# Antibody substitutions against an XRE family transcriptional regulator

The target is an XRE family transcriptional regulator from Nitrobacteraceae, possibly just one domain of it.

Target sequence: MVNVAAPIITPAQLRAARAWLGWTQMELSARAGVSKRPIVRYELGRSVPHPETLAALQRALESAGIRFHFVGMMGKGISVL

Starting antibody Fv, with heavy (HC) and light (LC) chains each numbered sequentially: VH: EVQLQQSGAELVKAGASVKLSCPASGLKFTFYFMHWVKQRPEQGLEWIGRIDPGDGNTKFDPKFQGKATITADTSSNTAYLQLSSLTSEDTAVYYCARAWGDILDYWGQGTTLTVSS VL: DIQMTQSSSSFSVSLGDRVTITCKATEDILSQLAWYQQKPGSAPRLLISGASNLQTGVPSRFSGSGSGKDYTLSITSLQTEDVATYYCQQTKGLLFTFGGGTKLEIK

All structures, and all verdicts on whether binding rises, falls or holds, come from computation rather than measurement.

## CDR-H1 and the surrounding loops

The first mutant changes HC phenylalanine 33 to histidine. This CDR-H1 phenylalanine lies against target Ser29, Ala30, Gly33 and Val34, with a backbone hydrogen bond to Gly33. The substitution is predicted to be beneficial and enters the parent sequence. Histidine keeps most of that packing and adds hydrogen bonds to Ser29 and the Val34 backbone, so a polar ring probably suits this site.

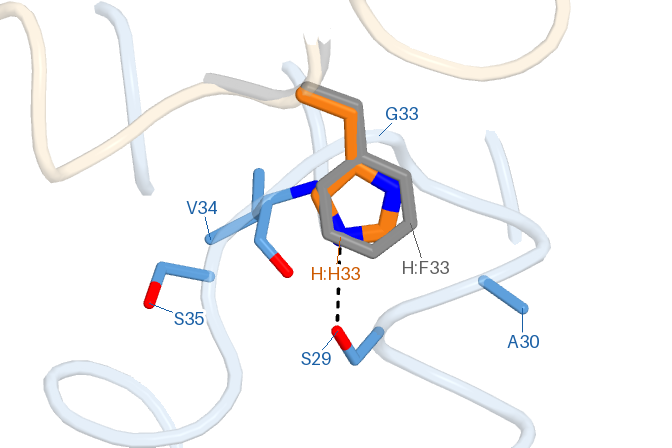
HC phenylalanine 33 to histidine beside target Ser29, Gly33 and Val34, with the old side chain gray, the new one orange and the target blue. These views use one predicted model apiece and draw its polar contacts as dashes; the text follows the consensus of the predictions, so the two can differ.

Next come HC glycine 101 to aspartate, HC isoleucine 103 to valine, LC serine 49 to asparagine and LC glycine 50 to serine. HC Gly101 bonds backbone to backbone with target Ala32. LC Ser49 hydrogen-bonds to target Arg59, which the other two graze. The result is a large predicted loss. No reliable complex emerges, leaving the cause open.

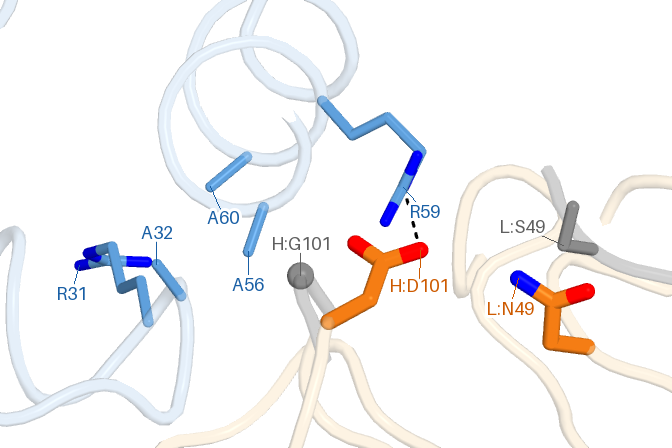
HC glycine 101 to aspartate and LC serine 49 to asparagine, with target Ala32 and Arg59.

Another mutant combines HC tyrosine 32 to tryptophan, HC alanine 99 to glutamine and LC leucine 94 to valine. The tyrosine touches target Val34 and hydrogen-bonds to Thr53, the alanine meets Gly33, and the leucine brushes Ala30 and Arg31. A large gain is predicted, and all three join the parent sequence. Tryptophan spreads across target Val34, Glu52, Thr53 and Ala56, while glutamine reaches the backbone of Ala30 and Arg31. Broader packing and new hydrogen bonds may both contribute.

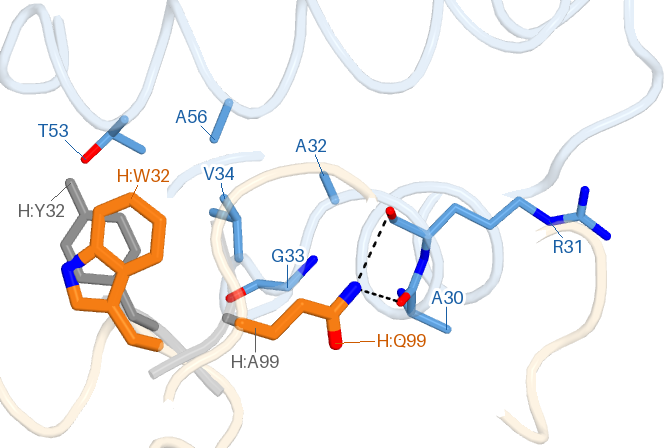
HC tyrosine 32 to tryptophan and HC alanine 99 to glutamine, with target Ala30, Arg31, Val34, Thr53 and Ala56.

## Charged and aromatic contacts

HC asparagine 57 to serine is tested with HC aspartate 102 to arginine and LC lysine 92 to tyrosine. The asparagine has no steady contact, the aspartate pairs with target Arg59 and Ser63, and the lysine's backbone bonds to Arg31. The set is predicted to be strongly deleterious. The salt bridge to Arg59 disappears and HC Arg102 sits near target Arg31, so charge repulsion may be involved.

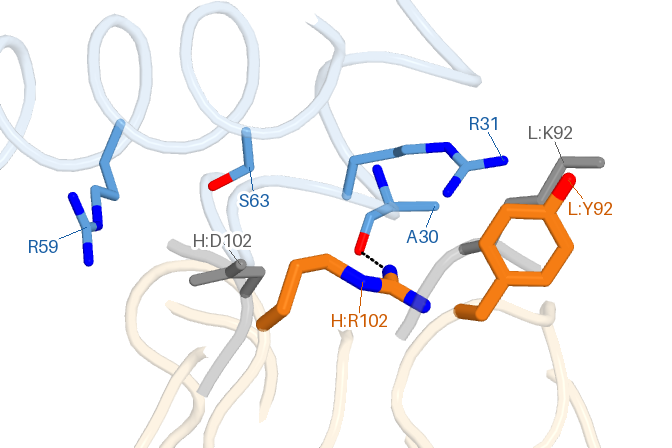
HC aspartate 102 to arginine and LC lysine 92 to tyrosine, with target Arg31, Arg59 and Ser63.

The following mutant carries HC aspartate 52 to isoleucine, HC arginine 98 to glycine and LC glutamine 32 to arginine. The original residues respectively hydrogen-bond to target Ser35 and the Lys36 backbone, form a salt bridge with Glu52, and rest on Ser63. Predicted binding falls sharply. No dependable pose is found, though removing two polar anchors is a plausible cause.

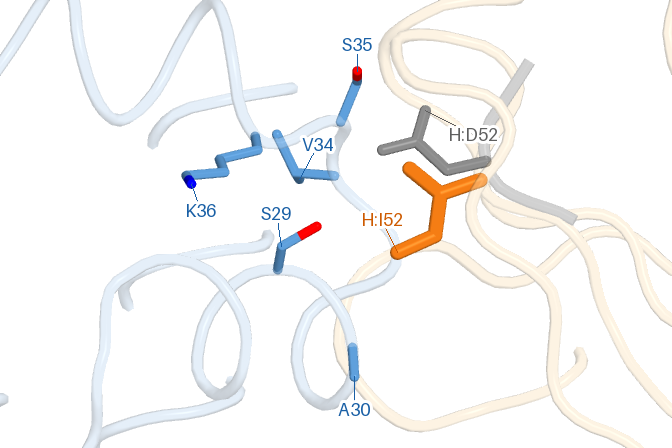
HC aspartate 52 to isoleucine, overlaid on the parent's pose near target Ser35 and Lys36.

Now HC phenylalanine 31 to leucine accompanies HC glutamine 99 to tyrosine and LC glutamine 32 to tyrosine. The phenylalanine touches target Pro38 and bonds to Ser35 through its backbone. The HC glutamine bonds to Ala30 and Arg31, and the LC glutamine meets Ser63. This gives a large predicted loss. The Pro38 contact and both hydrogen bonds from HC position 99 vanish, and the tyrosines' packing apparently cannot compensate.

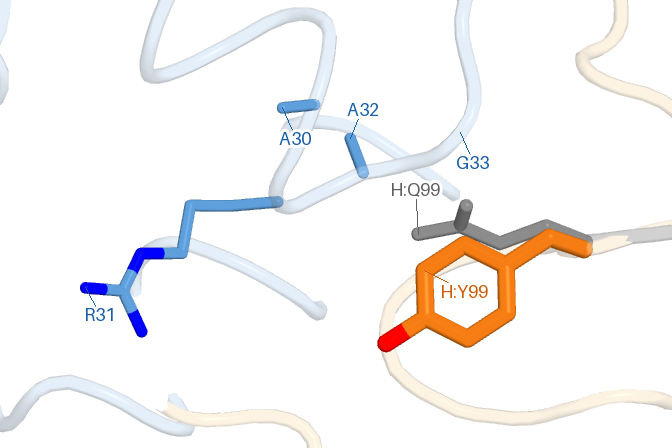
HC glutamine 99 to tyrosine, with target Ala30, Arg31, Ala32 and Gly33.

HC tryptophan 32 to lysine replaces the ring covering target Val34, Glu52, Thr53 and Ala56. It is predicted to be highly deleterious. Lysine offers only a hydrogen bond to Thr53, suggesting that this patch needs broad packing.

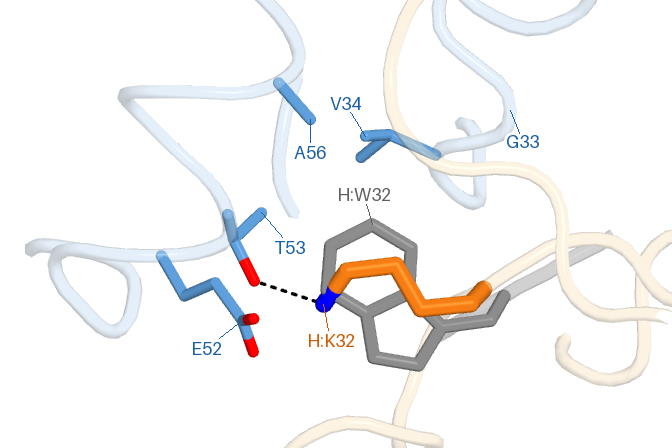
HC tryptophan 32 to lysine, with target Val34, Glu52, Thr53 and Ala56.

## CDR-H3 and its neighbours

Four HC substitutions come together: threonine 30 to glutamine, glutamine 99 to glutamate, tryptophan 100 to tyrosine and aspartate 102 to glutamate. In order, the old residues contact target Ser35, the Ala30–Gly33 stretch, the helical face from Glu52 to Arg59, and Arg59 with Ser63. The predicted loss is large. The complex cannot be modelled with confidence, so no individual cause stands out.

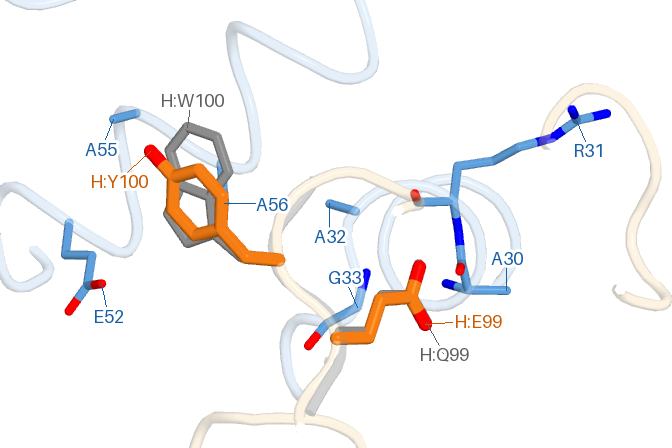
HC tryptophan 100 to tyrosine and HC glutamine 99 to glutamate, with target Ala30, Arg31, Glu52 and Ala56.

HC tryptophan 100 to valine is tested alone. The tryptophan lies across target Glu52, Ala55, Ala56 and Arg59 and bonds to the Glu52 backbone. The mutant is predicted to be strongly deleterious. Valine scarcely reaches the target and nearby contacts loosen, so in this parent sequence the ring seems to support the surrounding interface.

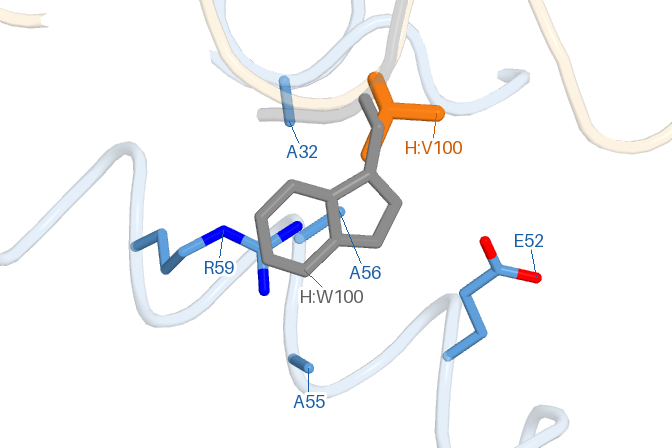
HC tryptophan 100 to valine, with target Glu52, Ala55, Ala56 and Arg59.

HC aspartate 102 to glutamine alters the partner of target Arg59 and Ser63. It is predicted to be neutral, and the parent sequence stays. Glutamine keeps the Ser63 hydrogen bond without the salt bridge, implying that the charge is dispensable.

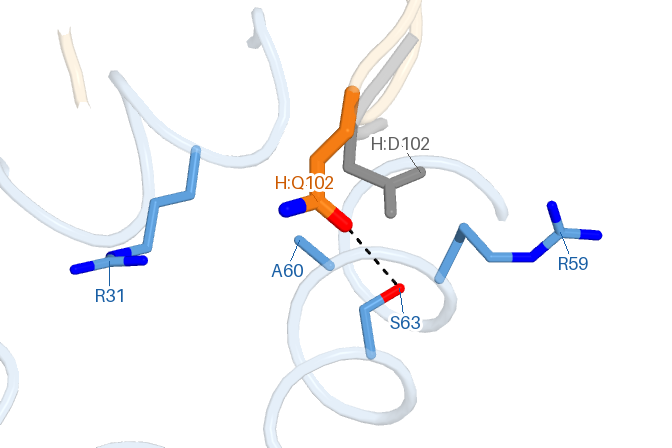
HC aspartate 102 to glutamine, with target Arg59 and Ser63.

## The light chain and the interface rim

HC phenylalanine 31 to isoleucine joins three LC substitutions: leucine 30 to isoleucine, glutamine 32 to aspartate and lysine 92 to asparagine. The phenylalanine contacts target Ser35 and Pro38, the leucine and glutamine border Ser63, and the lysine's backbone bonds to Arg31. A loss is predicted. HC Ile31 and LC Asn92 preserve their contacts, but the light chain lets go of target Ser63 and Arg59, which may explain the decline.

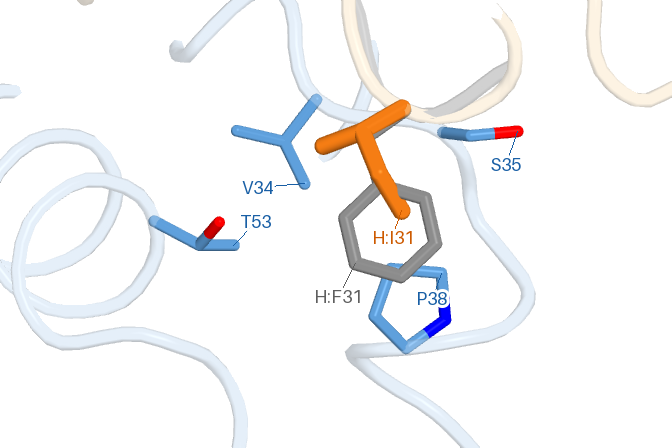
HC phenylalanine 31 to isoleucine, with target Ser35 and Pro38.

Another combination is HC phenylalanine 31 to asparagine, HC tryptophan 100 to valine, HC aspartate 102 to glutamine and LC glutamine 32 to lysine. The outgoing residues touch target Ser35 and Pro38, the Glu52–Arg59 face, and Ser63. The mutant is predicted to be beneficial and becomes the parent sequence. HC Asn31 adds a hydrogen bond to target Thr53, LC Lys32 bonds to the Ser63 backbone, and LC Val94 settles against Arg31. These contacts may offset the missing tryptophan, although they do not fully explain why a substitution so costly alone is tolerated here.

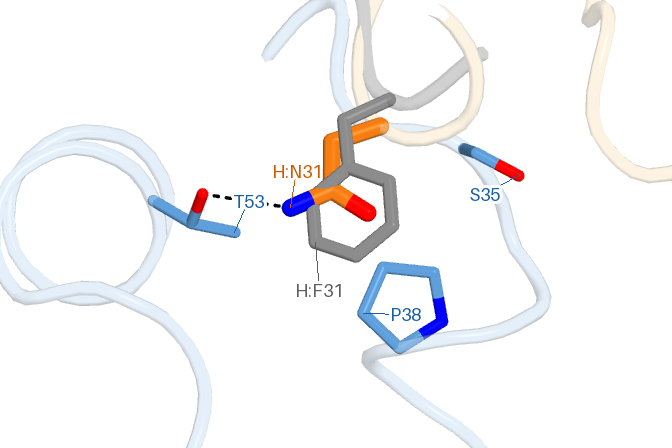
HC phenylalanine 31 to asparagine, with target Ser35, Pro38 and Thr53.

Three HC substitutions follow: threonine 30 to serine, arginine 98 to isoleucine and glycine 101 to lysine. The threonine and glycine make backbone hydrogen bonds to target Ser35 and Ala32, and the arginine pairs with Glu52. The outcome is a large predicted loss. The Ala32 bond survives, but the other two are gone and the lysine lies against target Arg59. Lost anchoring and neighbouring positive charges could both matter.

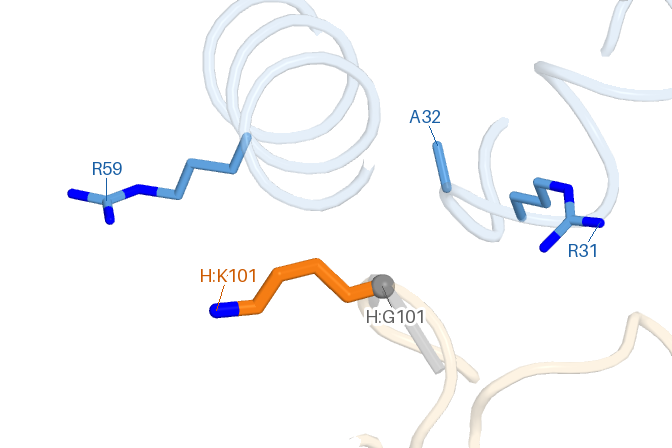
HC glycine 101 to lysine, with target Arg31, Ala32 and Arg59.

By itself, HC threonine 30 to glutamine changes a residue whose backbone bonds to target Ser35. The prediction is neutral, and threonine stays. Glutamine only skims Ser35, so that bond probably contributes little.

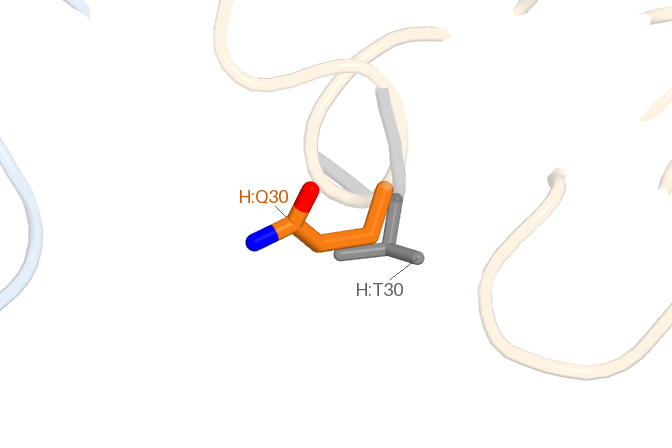
HC threonine 30 to glutamine, with no target residue near enough to draw.

HC asparagine 57 to serine is combined with HC arginine 98 to tyrosine and LC valine 94 to isoleucine. The asparagine grazes target Met26, the arginine pairs with Glu52, and the valine touches Arg31. This is predicted to be deleterious. Isoleucine shifts to target Ala30, and neither HC replacement makes steady contact. The missing salt bridge is a likely contributor, though it is not tested separately.

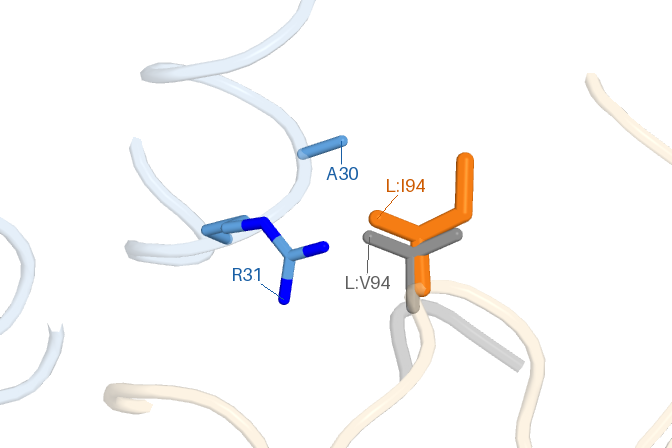
LC valine 94 to isoleucine, with target Ala30 and Arg31.

## The rings of CDR-H1

HC tryptophan 32 to tyrosine restores the starting residue where the larger ring spans target Val34, Glu52, Thr53 and Ala56. A large loss is predicted. Tyrosine hydrogen-bonds to Glu52 and Thr53 but packs only against Glu52. As with lysine, polar contacts seem a poor exchange for tryptophan's coverage.

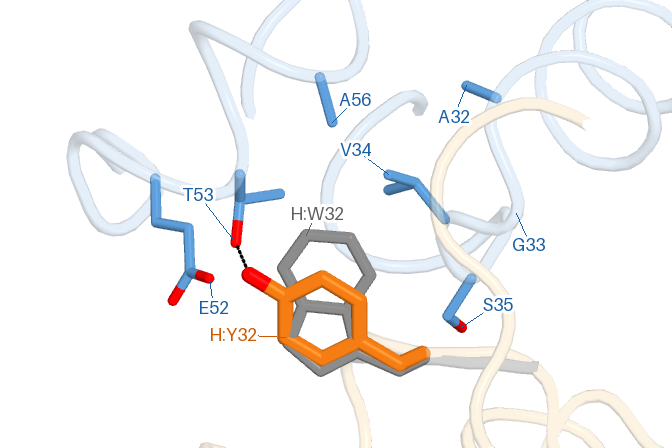
HC tryptophan 32 to tyrosine, with target Val34, Glu52, Thr53 and Ala56.

HC histidine 33 to tyrosine replaces a residue bonded to target Ser29, Gly33 and Val34. It is predicted to be neutral, so histidine remains. Tyrosine packs more widely, keeps the Ser29 and Gly33 bonds, and trades the Val34 bond for one to the Ala30 backbone. Both rings can bond to Ser29, as phenylalanine cannot, which may explain their similar performance.

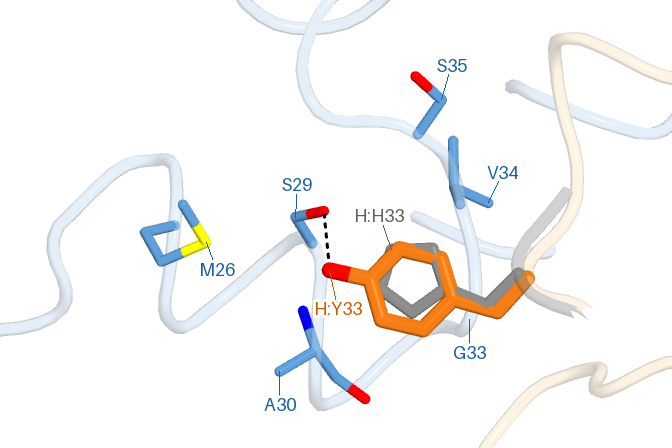
HC histidine 33 to tyrosine, with target Ser29, Ala30, Gly33 and Val34.

HC histidine 33 to tyrosine is also tried with HC valine 100 to leucine and LC glycine 93 to glutamate. The valine lightly touches target Ala32 and Ala56, and the glycine brushes Arg31. This mutant is predicted to be neutral and is not adopted. Tyrosine behaves as before, leucine remains marginal and glutamate finds no steady partner, so the added side chains apparently offer little.

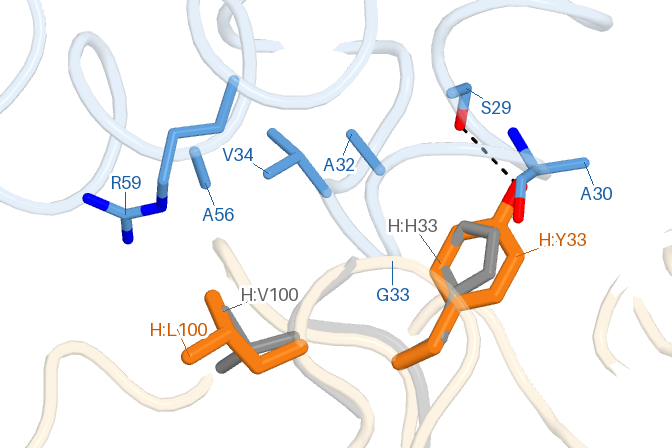
HC histidine 33 to tyrosine and HC valine 100 to leucine, with target Ser29, Gly33, Ala56 and Arg59.

## What the target wants from a binder

The best design carries HC Asn31, Trp32, His33, Gln99, Val100 and Gln102, with LC Lys32 and Val94. It shows a large predicted gain over the start, and its interface is modelled with confidence.

Its sequence: VH: EVQLQQSGAELVKAGASVKLSCPASGLKFTNWHMHWVKQRPEQGLEWIGRIDPGDGNTKFDPKFQGKATITADTSSNTAYLQLSSLTSEDTAVYYCARQVGQILDYWGQGTTLTVSS VL: DIQMTQSSSSFSVSLGDRVTITCKATEDILSKLAWYQQKPGSAPRLLISGASNLQTGVPSRFSGSGSGKDYTLSITSLQTEDVATYYCQQTKGVLFTFGGGTKLEIK

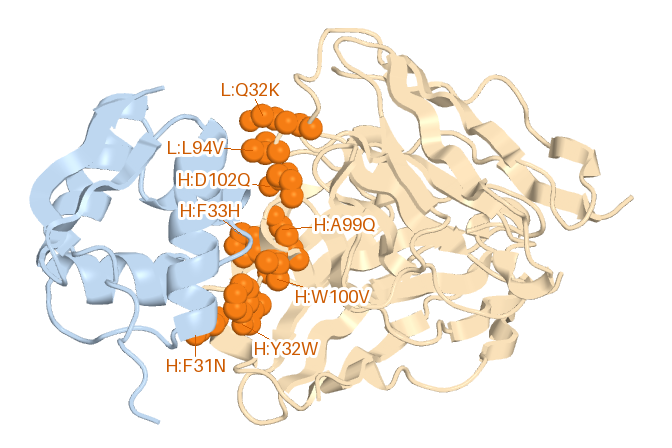
The final complex, with the target pale blue, the binder pale orange and side chains that differ from the start as orange spheres.

The predictions most clearly favor tryptophan at HC 32, covering target Val34, Glu52, Thr53 and Ala56, and a hydrogen-bonding ring, histidine or tyrosine, at HC 33 beside target Ser29. Around these, HC Asn31 and Gly101 make backbone bonds to target Ser35 and Ala32.

Evidence from combined substitutions also favors keeping HC Asp52 at target Ser35, positively charged HC Arg98 opposite Glu52, and HC Gln99 against the Ala30 backbone. HC Asn31 and LC Lys32 supply polar side chains for target Thr53 and Ser63. HC positions 30 and 102 each tolerate glutamine.

The predictions argue against lysine or tyrosine at HC 32 and, less directly, against positive charges at HC 101 or 102 near target Arg59 and Arg31. They also disfavor shrinking HC Trp100 to valine on its own, since that substitution yields a predicted gain only alongside other changes.